Designing a nanobody against a cyclic nucleotide-binding domain from Methylococcaceae

This site mixes acidic side chains, small hydrophobic patches and exposed β-strand backbone. A binder has to cover the hydrophobic parts while giving partners to the carboxylates and peptide groups it takes away from water. The target is a cyclic nucleotide-binding domain-containing protein from Methylococcaceae, and the binder is a nanobody. All structures and outcomes here are model predictions, not laboratory measurements.

Target sequence: MHIDLFKNTDSVETFPAGTAIFSEGEDSDGLMYVLLEGEVEVFVGGKPVNLIGPGEFLGEIGLIDRGPRSATAIATMDSKLAPINEKRFQFLVRQTPNFALAVMRSMAERLRLPRD

Starting nanobody: QVQLVESGGGLVQAGGSLRLSCAASGRTDSIRAMGWFRQAQGKEREFVATILARSGRTYYTNSVKGRFTISRDDATNTVYLQMNSLKPEDTAIYYCAARVSTGYLSLDDPSSYDYWGQGTQVTVSS

In silico complex, binder last:
């Protein structure tokens, strides 16, 4: 995904190394994120299950189902993220339909492991 | 494509030390994590330690905490495993592994790693 779509600095959130972006069981408030700078590790039940780099997404399930977070996301280094709510998601899909494909591709890649 | 070459194995007395090296070449900018696994004769390959490429955070299996240290030299694209206070139970073939894929990552699961070295033997005599 091209990070330049998220250059609007009004929406950028900064997370110092070691801080949680969200924690398992929290209300999602219908938000997902795109990682702009840094690195994020995702945990389920205390076990690391995913490593997120720039241009990649996290928290998309919380946007989709609006349920509690199914995982904990912790910045492993100083990180900058752009939050995306449902209205912003729909706007991005209207403006740049390939945004939806990028999100779906990211989800598909994560669902295929550990099969191969 | 990433290639990994281990070195530094050998025979050492219990209580001794060894330092393993893993030199990475090829598309090393794509590496997200590098780690060490070991396989004793007749046993499954088990997790030893891993280091995240961007943050440098380190993770260890419980039996080696306080005795082993994983580190990385970015200038040479080399990962090290310093093994102190070695025990006969540490005897195994030690493998270097690298993760480049996105998606599900279990640091202690060999299937989460995409590239592997050929292994280096560590033998700890009592």
């Amino acid at each position: 995904m091209h990070i330049d779509l998220f250059k609007n600095t009004d929406s950028v959130e900064t997370f110092p190394a070691g801080t949680a972006i969200f924690s398992e069981g929290e209300d999602s408030d219908g938000l997902m994120y795109v990682l702009l700078e840094g690195e994020v590790e995702v945990f389920v039940g205390g076990k690391p299950v995913n490593l997120i780099g720039p241009g990649e997404f996290l928290g998309e399930i919380g946007l989709i189902d609006r349920g509690p977070r199914s995982a904990t996301a912790i910045a492993t280094m100083d990180s900058k993220l752009a939050p995306i709510n449902e209205k912003r998601f729909q706007f991005l899909v209207r403006q740049t339909p390939n945004f939806a494909l990028a999100v779906m591709r990211s989800m598909a890649e994560r669902l295929r492991l550990p099969r191969d | 494509q990433v290639q990994l070459v281990e070195s530094g194995g050998g025979l050492v007395q219990a209580g001794g030390s060894l330092r393993l090296s893993c030199a990475a070449s090829g598309r090393t900018d794509s590496i997200r994590a590098m780690g060490w696994f070991r396989q004793a004769q007749g046993k499954e390959r088990e997790f030893v330690a891993t280091i995240l490429a961007r943050s440098g955070r380190t993770y260890y299996t419980n039996s080696v905490k306080g005795r082993f240290t994983i580190s990385r030299d970015d200038a040479t694209n080399t990962v090290y495993l310093q093994m102190n206070s070695l025990k006969p139970e540490d005897t195994a073939i030690y493998y270097c592994a690298a993760r480049v894929s996105t998606g599900y990552l279990s640091l202690d699961d060999p299937s989460s790693y995409d590239y592997w070295g050929q292994g280096t033997q560590v033998t700890v005599s009592s």

Numbering is sequential along each chain, with no antibody scheme applied. Substitutions are always in the binder, and each candidate is compared with the working design, the best one up to that point.

1. L52Y changes a CDR2 leucine that rests against target L51. The candidate is predicted to bind more tightly and becomes the working design. The tyrosine keeps that contact, reaches target E41 and N50, and hydrogen-bonds to E41 and the N50 backbone. A ring with a hydroxyl probably suits a spot that is part hydrophobic and part polar.

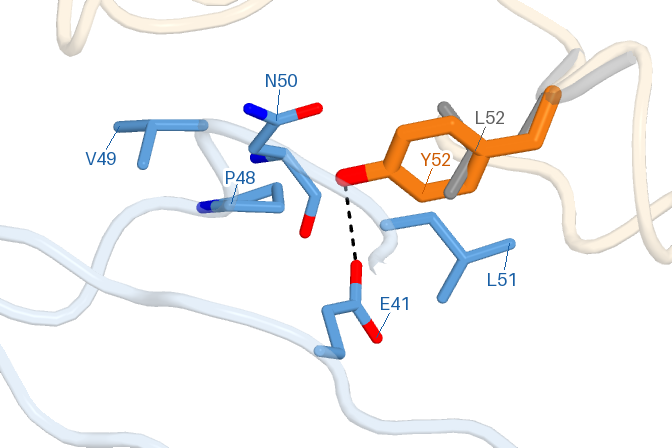
L52Y near target E41, N50 and L51, with the old side chain in gray, the new one in orange and target residues in blue. Here and below, any dashes link polar atoms that lie close in one sampled model; the text goes by what most predictions agree on, which may be fewer bonds.

2. L107P replaces a CDR3 leucine that lies against target P48 and shares a backbone hydrogen bond with it. Predicted binding is greatly improved, and the proline is kept. That bond goes, but the P48 contact remains, and binder L105 gains a backbone hydrogen bond with target N50. Proline may hold the loop in a shape that pairs better with the target strand.

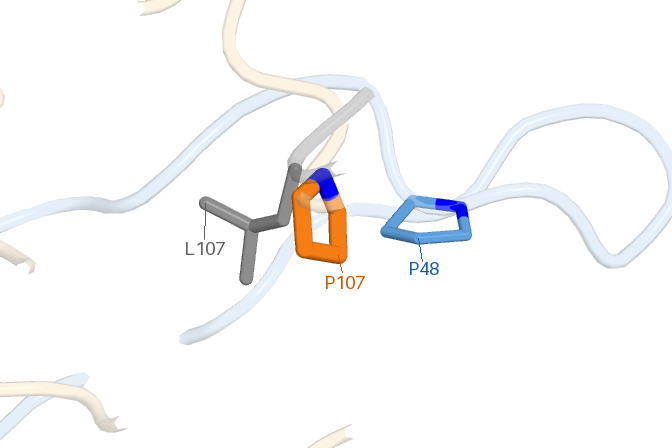
L107P beside target P48.

3. T102K+L105Y alters two CDR3 residues: T102 hydrogen-bonds to target E109, and L105 pairs with the backbone of target V49 and N50. The combination is computed to be favorable, so both are carried forward. K102 lies against target E56 and E109, while Y105 keeps the pairing and adds contact with target L51. Charge complementarity and extra buried surface could each help, but their shares cannot be separated.

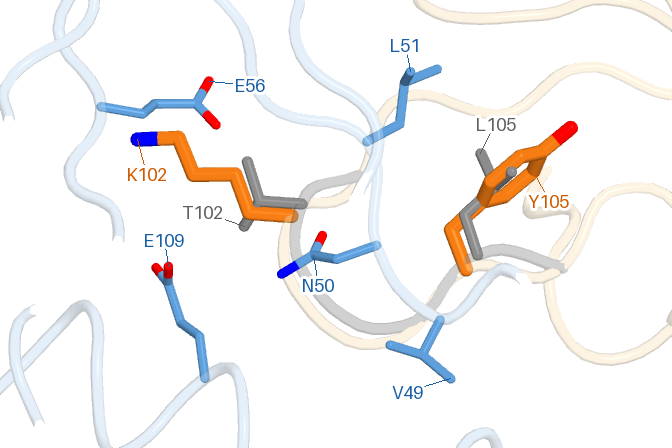
T102K+L105Y with target V49, N50, L51, E56 and E109.

4. Y52N+R54M is a double change in CDR2. Y52 now touches target E39, E41, L51 and T76 and hydrogen-bonds to E41, while R54 bonds to the target G38 backbone and contacts E39 and P54. Predicted binding is sharply reduced, and the pair is dropped. N52 retains only its E41 interactions and M54 only the E39 contact. The pose shifts, and binder S55 loses its bond to E39. The smaller side chains probably anchor the loop less well, though neither can be blamed alone.

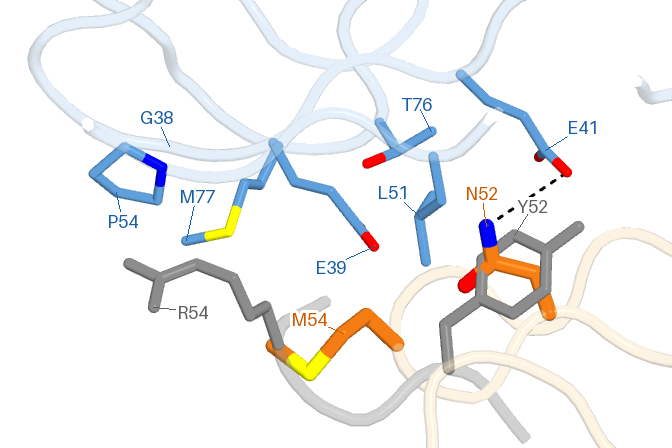
Y52N+R54M among target G38, E39, E41, L51, P54 and T76.

5. R54I changes just the arginine that meets target G38, E39 and P54. This candidate is predicted to bind more weakly and is set aside. Isoleucine touches target E39 and M77, but its side chain cannot hydrogen-bond to G38 and brings no positive charge to this acidic edge, which likely explains the loss.

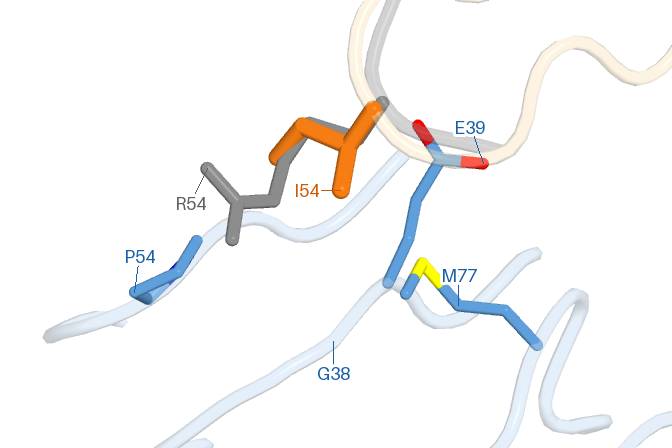
R54I with target G38, E39, P54 and M77.

6. Y52I swaps out the tyrosine spanning target E39, E41, L51 and T76. The substitution is computed to be strongly unfavorable, so tyrosine stays. Isoleucine reaches only L51, and binder S55 loses contact with target M77. A short, branched side chain apparently cannot bridge the patch, and it offers E41 no hydrogen bond.

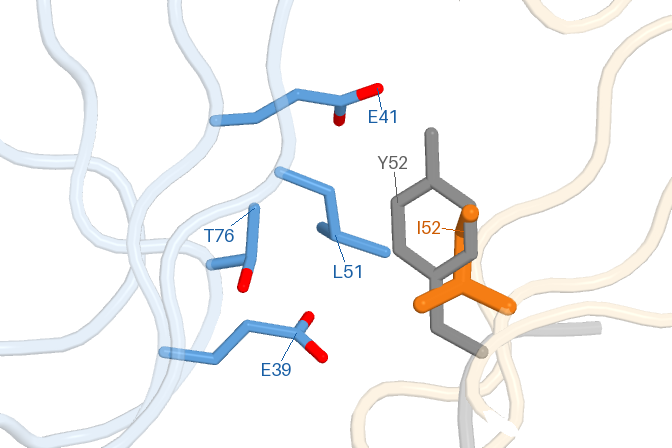
Y52I beside target E39, E41, L51 and T76.

7. Y52L restores the starting residue in place of the tyrosine bonded to target E41. Predicted binding is reduced, and the reversion is not kept. Leucine still touches target E39, E41 and L51, which may be why it costs less than isoleucine, but the hydrogen bond and the T76 contact are gone.

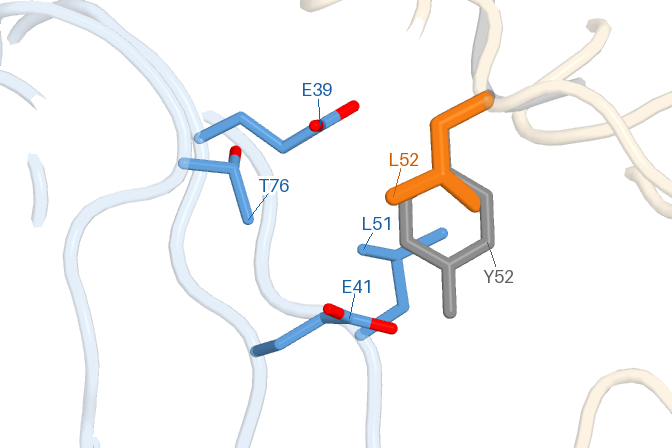
Y52L near target E39, E41, L51 and T76.

8. Y104V shrinks a CDR3 residue that lies against target V49 and P114. Predicted binding is essentially unchanged, and the working design keeps Y104. Valine only grazes target V49, N50 and R110, so the ring's contacts seem to contribute little.

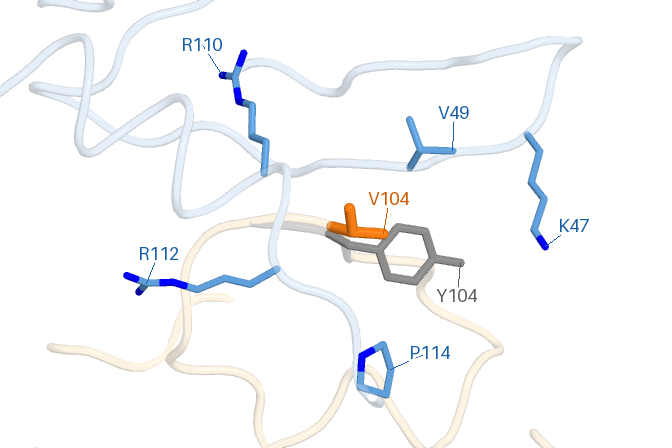
Y104V with target V49, R110 and P114.

9. Y105N+S106T changes the CDR3 stretch running along the target strand. Y105 pairs with target V49 and N50 and touches L51, and S106 hydrogen-bonds to the target P48 backbone. The candidate is predicted to bind much more weakly and is discarded. N105 still contacts N50 and L51 but pairs only with V49, and T106 hardly reaches P48. Poorer strand pairing is a plausible cause, and either substitution could contribute.

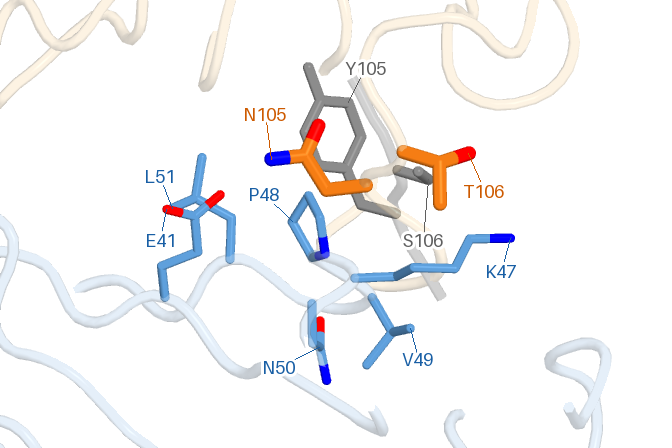
Y105N+S106T along target P48, V49, N50 and L51.

10. Y105T replaces only the tyrosine that pairs with target V49 and N50 and contacts L51. The change is computed to be highly unfavorable, and Y105 remains. Threonine loses the pairing and just brushes target P48 and V49, while binder K102 and Y104 lose contact with target E109 and P114, respectively. Although these hydrogen bonds belong to the backbone, the side chain seems to determine whether the loop sits where it can make them.

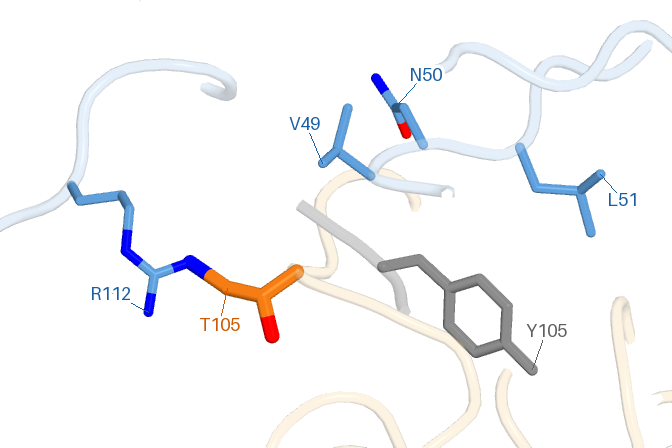
Y105T near target V49, N50 and L51.

11. R54V puts valine where arginine bonds to target G38 and contacts E39 and P54. Predicted binding is reduced, so arginine is retained. Like isoleucine, valine touches target E39 and M77, suggesting again that hydrophobic contact here does not make up for a long, charged hydrogen-bond donor.

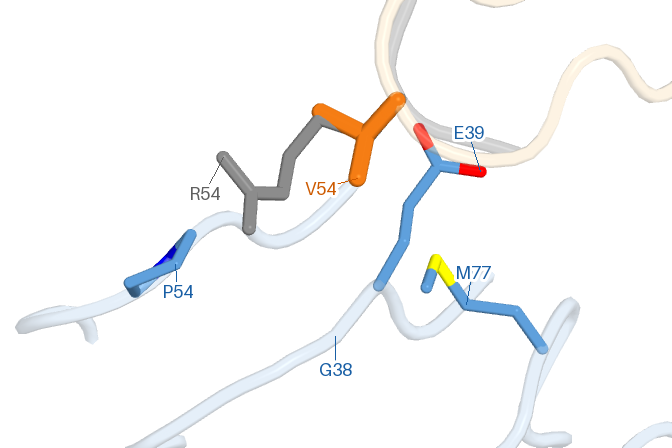
R54V with target G38, E39, P54 and M77.

12. S55H enlarges a CDR2 serine that hydrogen-bonds to target E39 and nestles against T76 and M77. The candidate is predicted to bind far more weakly and is not adopted. Its pose is too uncertain for any contacts to be assigned. Histidine may simply be too large for the space, but that is a guess.

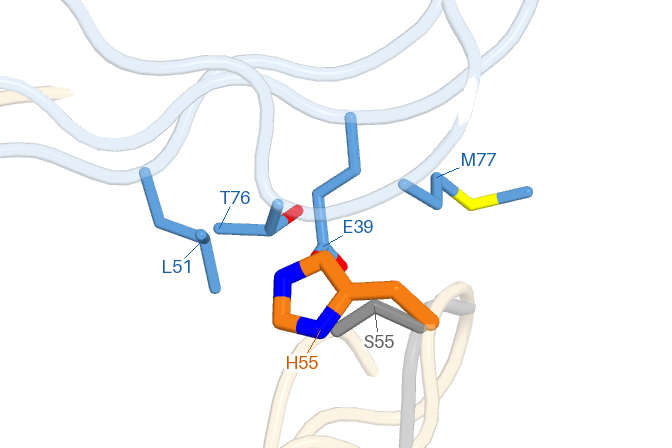
S55H laid onto the working design's pose, near target E39, T76 and M77.

13. R32P removes a CDR1 arginine that forms a salt bridge with target E56 and a hydrogen bond to the L51 backbone. Predicted binding is about the same, and the working design stays as it is. Proline makes only faint contact with L51, while binder Y105 picks up contact with target N50. The arginine's interactions may barely repay the cost of shedding water, though the contacts do not settle this.

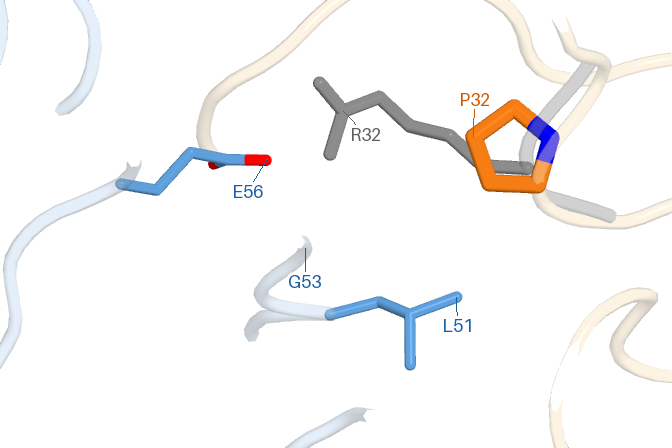
R32P with target L51, G53 and E56.

14. S106A deletes the hydroxyl of the serine bonded to the target P48 backbone. The substitution is computed to be roughly neutral and is not carried forward. Alanine loses the bond and scarcely touches P48, so that bond appears dispensable.

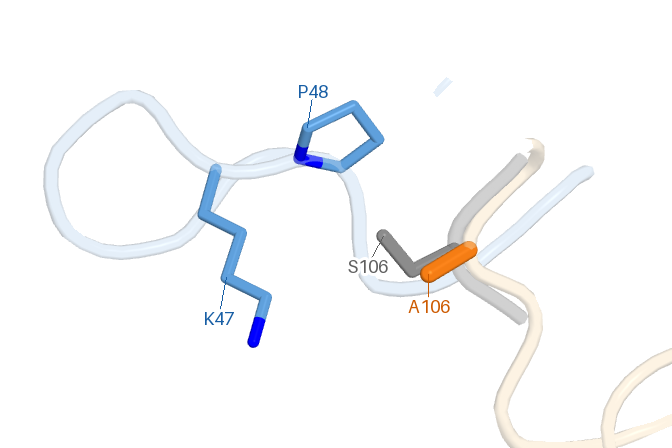
S106A beside target K47 and P48.

15. S106Y places an aromatic ring at the same serine, next to target P48. Predicted binding is greatly reduced, and serine stays. Y106 contacts target V49, but binder Y105 loses its backbone bond with target N50. Since alanine is tolerated, the likely problem is bulk disturbing the strand pairing.

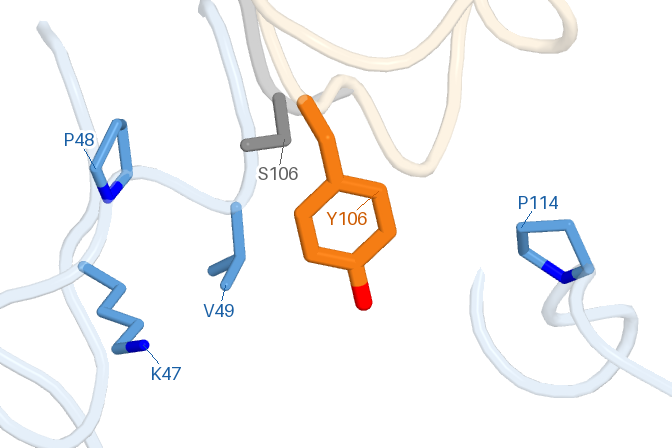
S106Y with target P48, V49 and P114.

16. Y59F takes the hydroxyl off a CDR2 tyrosine that hydrogen-bonds to target E41 and contacts both E41 and P48. This candidate is predicted to bind more weakly and is left behind. Phenylalanine only skims E41, which suggests that the hydroxyl both satisfies the carboxylate and holds the ring in place.

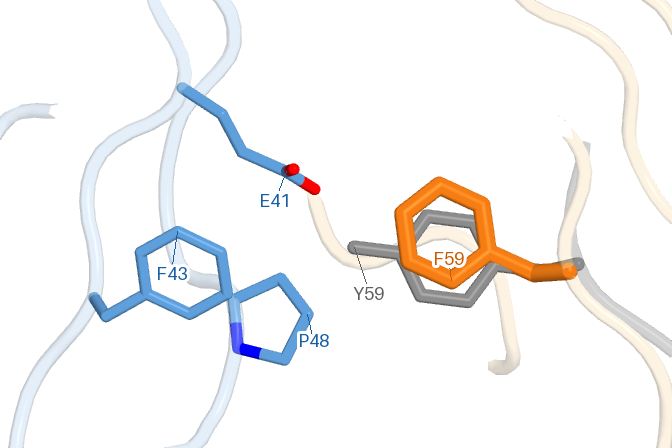
Y59F near target E41, F43 and P48.

17. Y52G removes the whole side chain covering target E39, E41, L51 and T76. The result is computed to be very unfavorable, and tyrosine is kept. Glycine makes no lasting contact with the target, and binder S106 loses its bond to target P48. The patch is probably left uncovered, and the loop may also be more flexible.

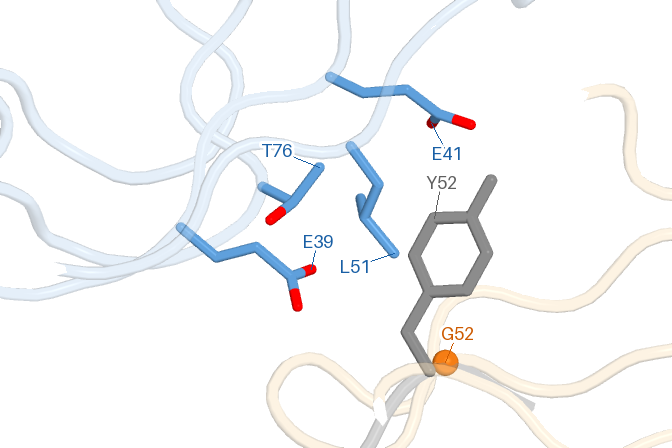
Y52G with target E39, E41, L51 and T76.

The best design is candidate 3, which carries L52Y+T102K+L105Y+L107P. It is predicted to bind much more tightly than the starting nanobody, with a confidently modelled interface.

Final sequence: QVQLVESGGGLVQAGGSLRLSCAASGRTDSIRAMGWFRQAQGKEREFVATIYARSGRTYYTNSVKGRFTISRDDATNTVYLQMNSLKPEDTAIYYCAARVSKGYYSPDDPSSYDYWGQGTQVTVSS

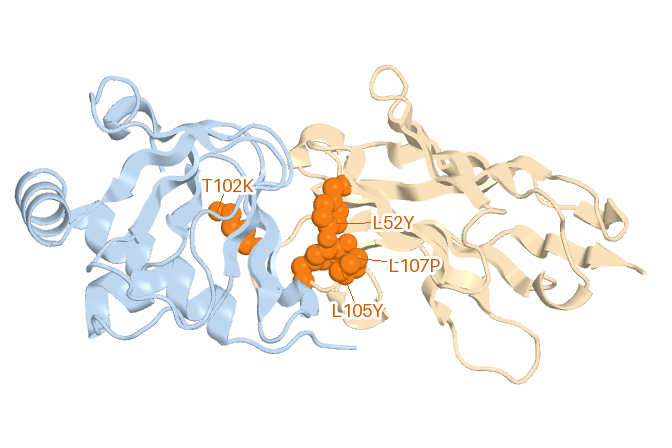
The final complex, with the target in pale blue, the binder in pale orange and side chains that differ from the start as orange spheres.

The predictions favor a binder that holds two neighboring regions. Around target E39 and E41, CDR2 does best with side chains that both fill space and donate hydrogen bonds: tyrosine at binder positions 52 and 59, arginine at 54, and a small serine at 55. Along target P48 to L51, CDR3 does best when its backbone pairs with the strand, with tyrosine at 105 (leucine also supports the pairing), serine or alanine at 106, and proline at 107. Lysine at 102 suits the nearby acids, but its benefit is seen only together with Y105.

Binder positions 32 and 104 each tolerate the one replacement tried. The predictions argue against smaller or aliphatic residues at 52, hydrophobic replacements at 54, loss of the hydroxyl at 59, threonine at 105, and bulky rings at 55 or 106.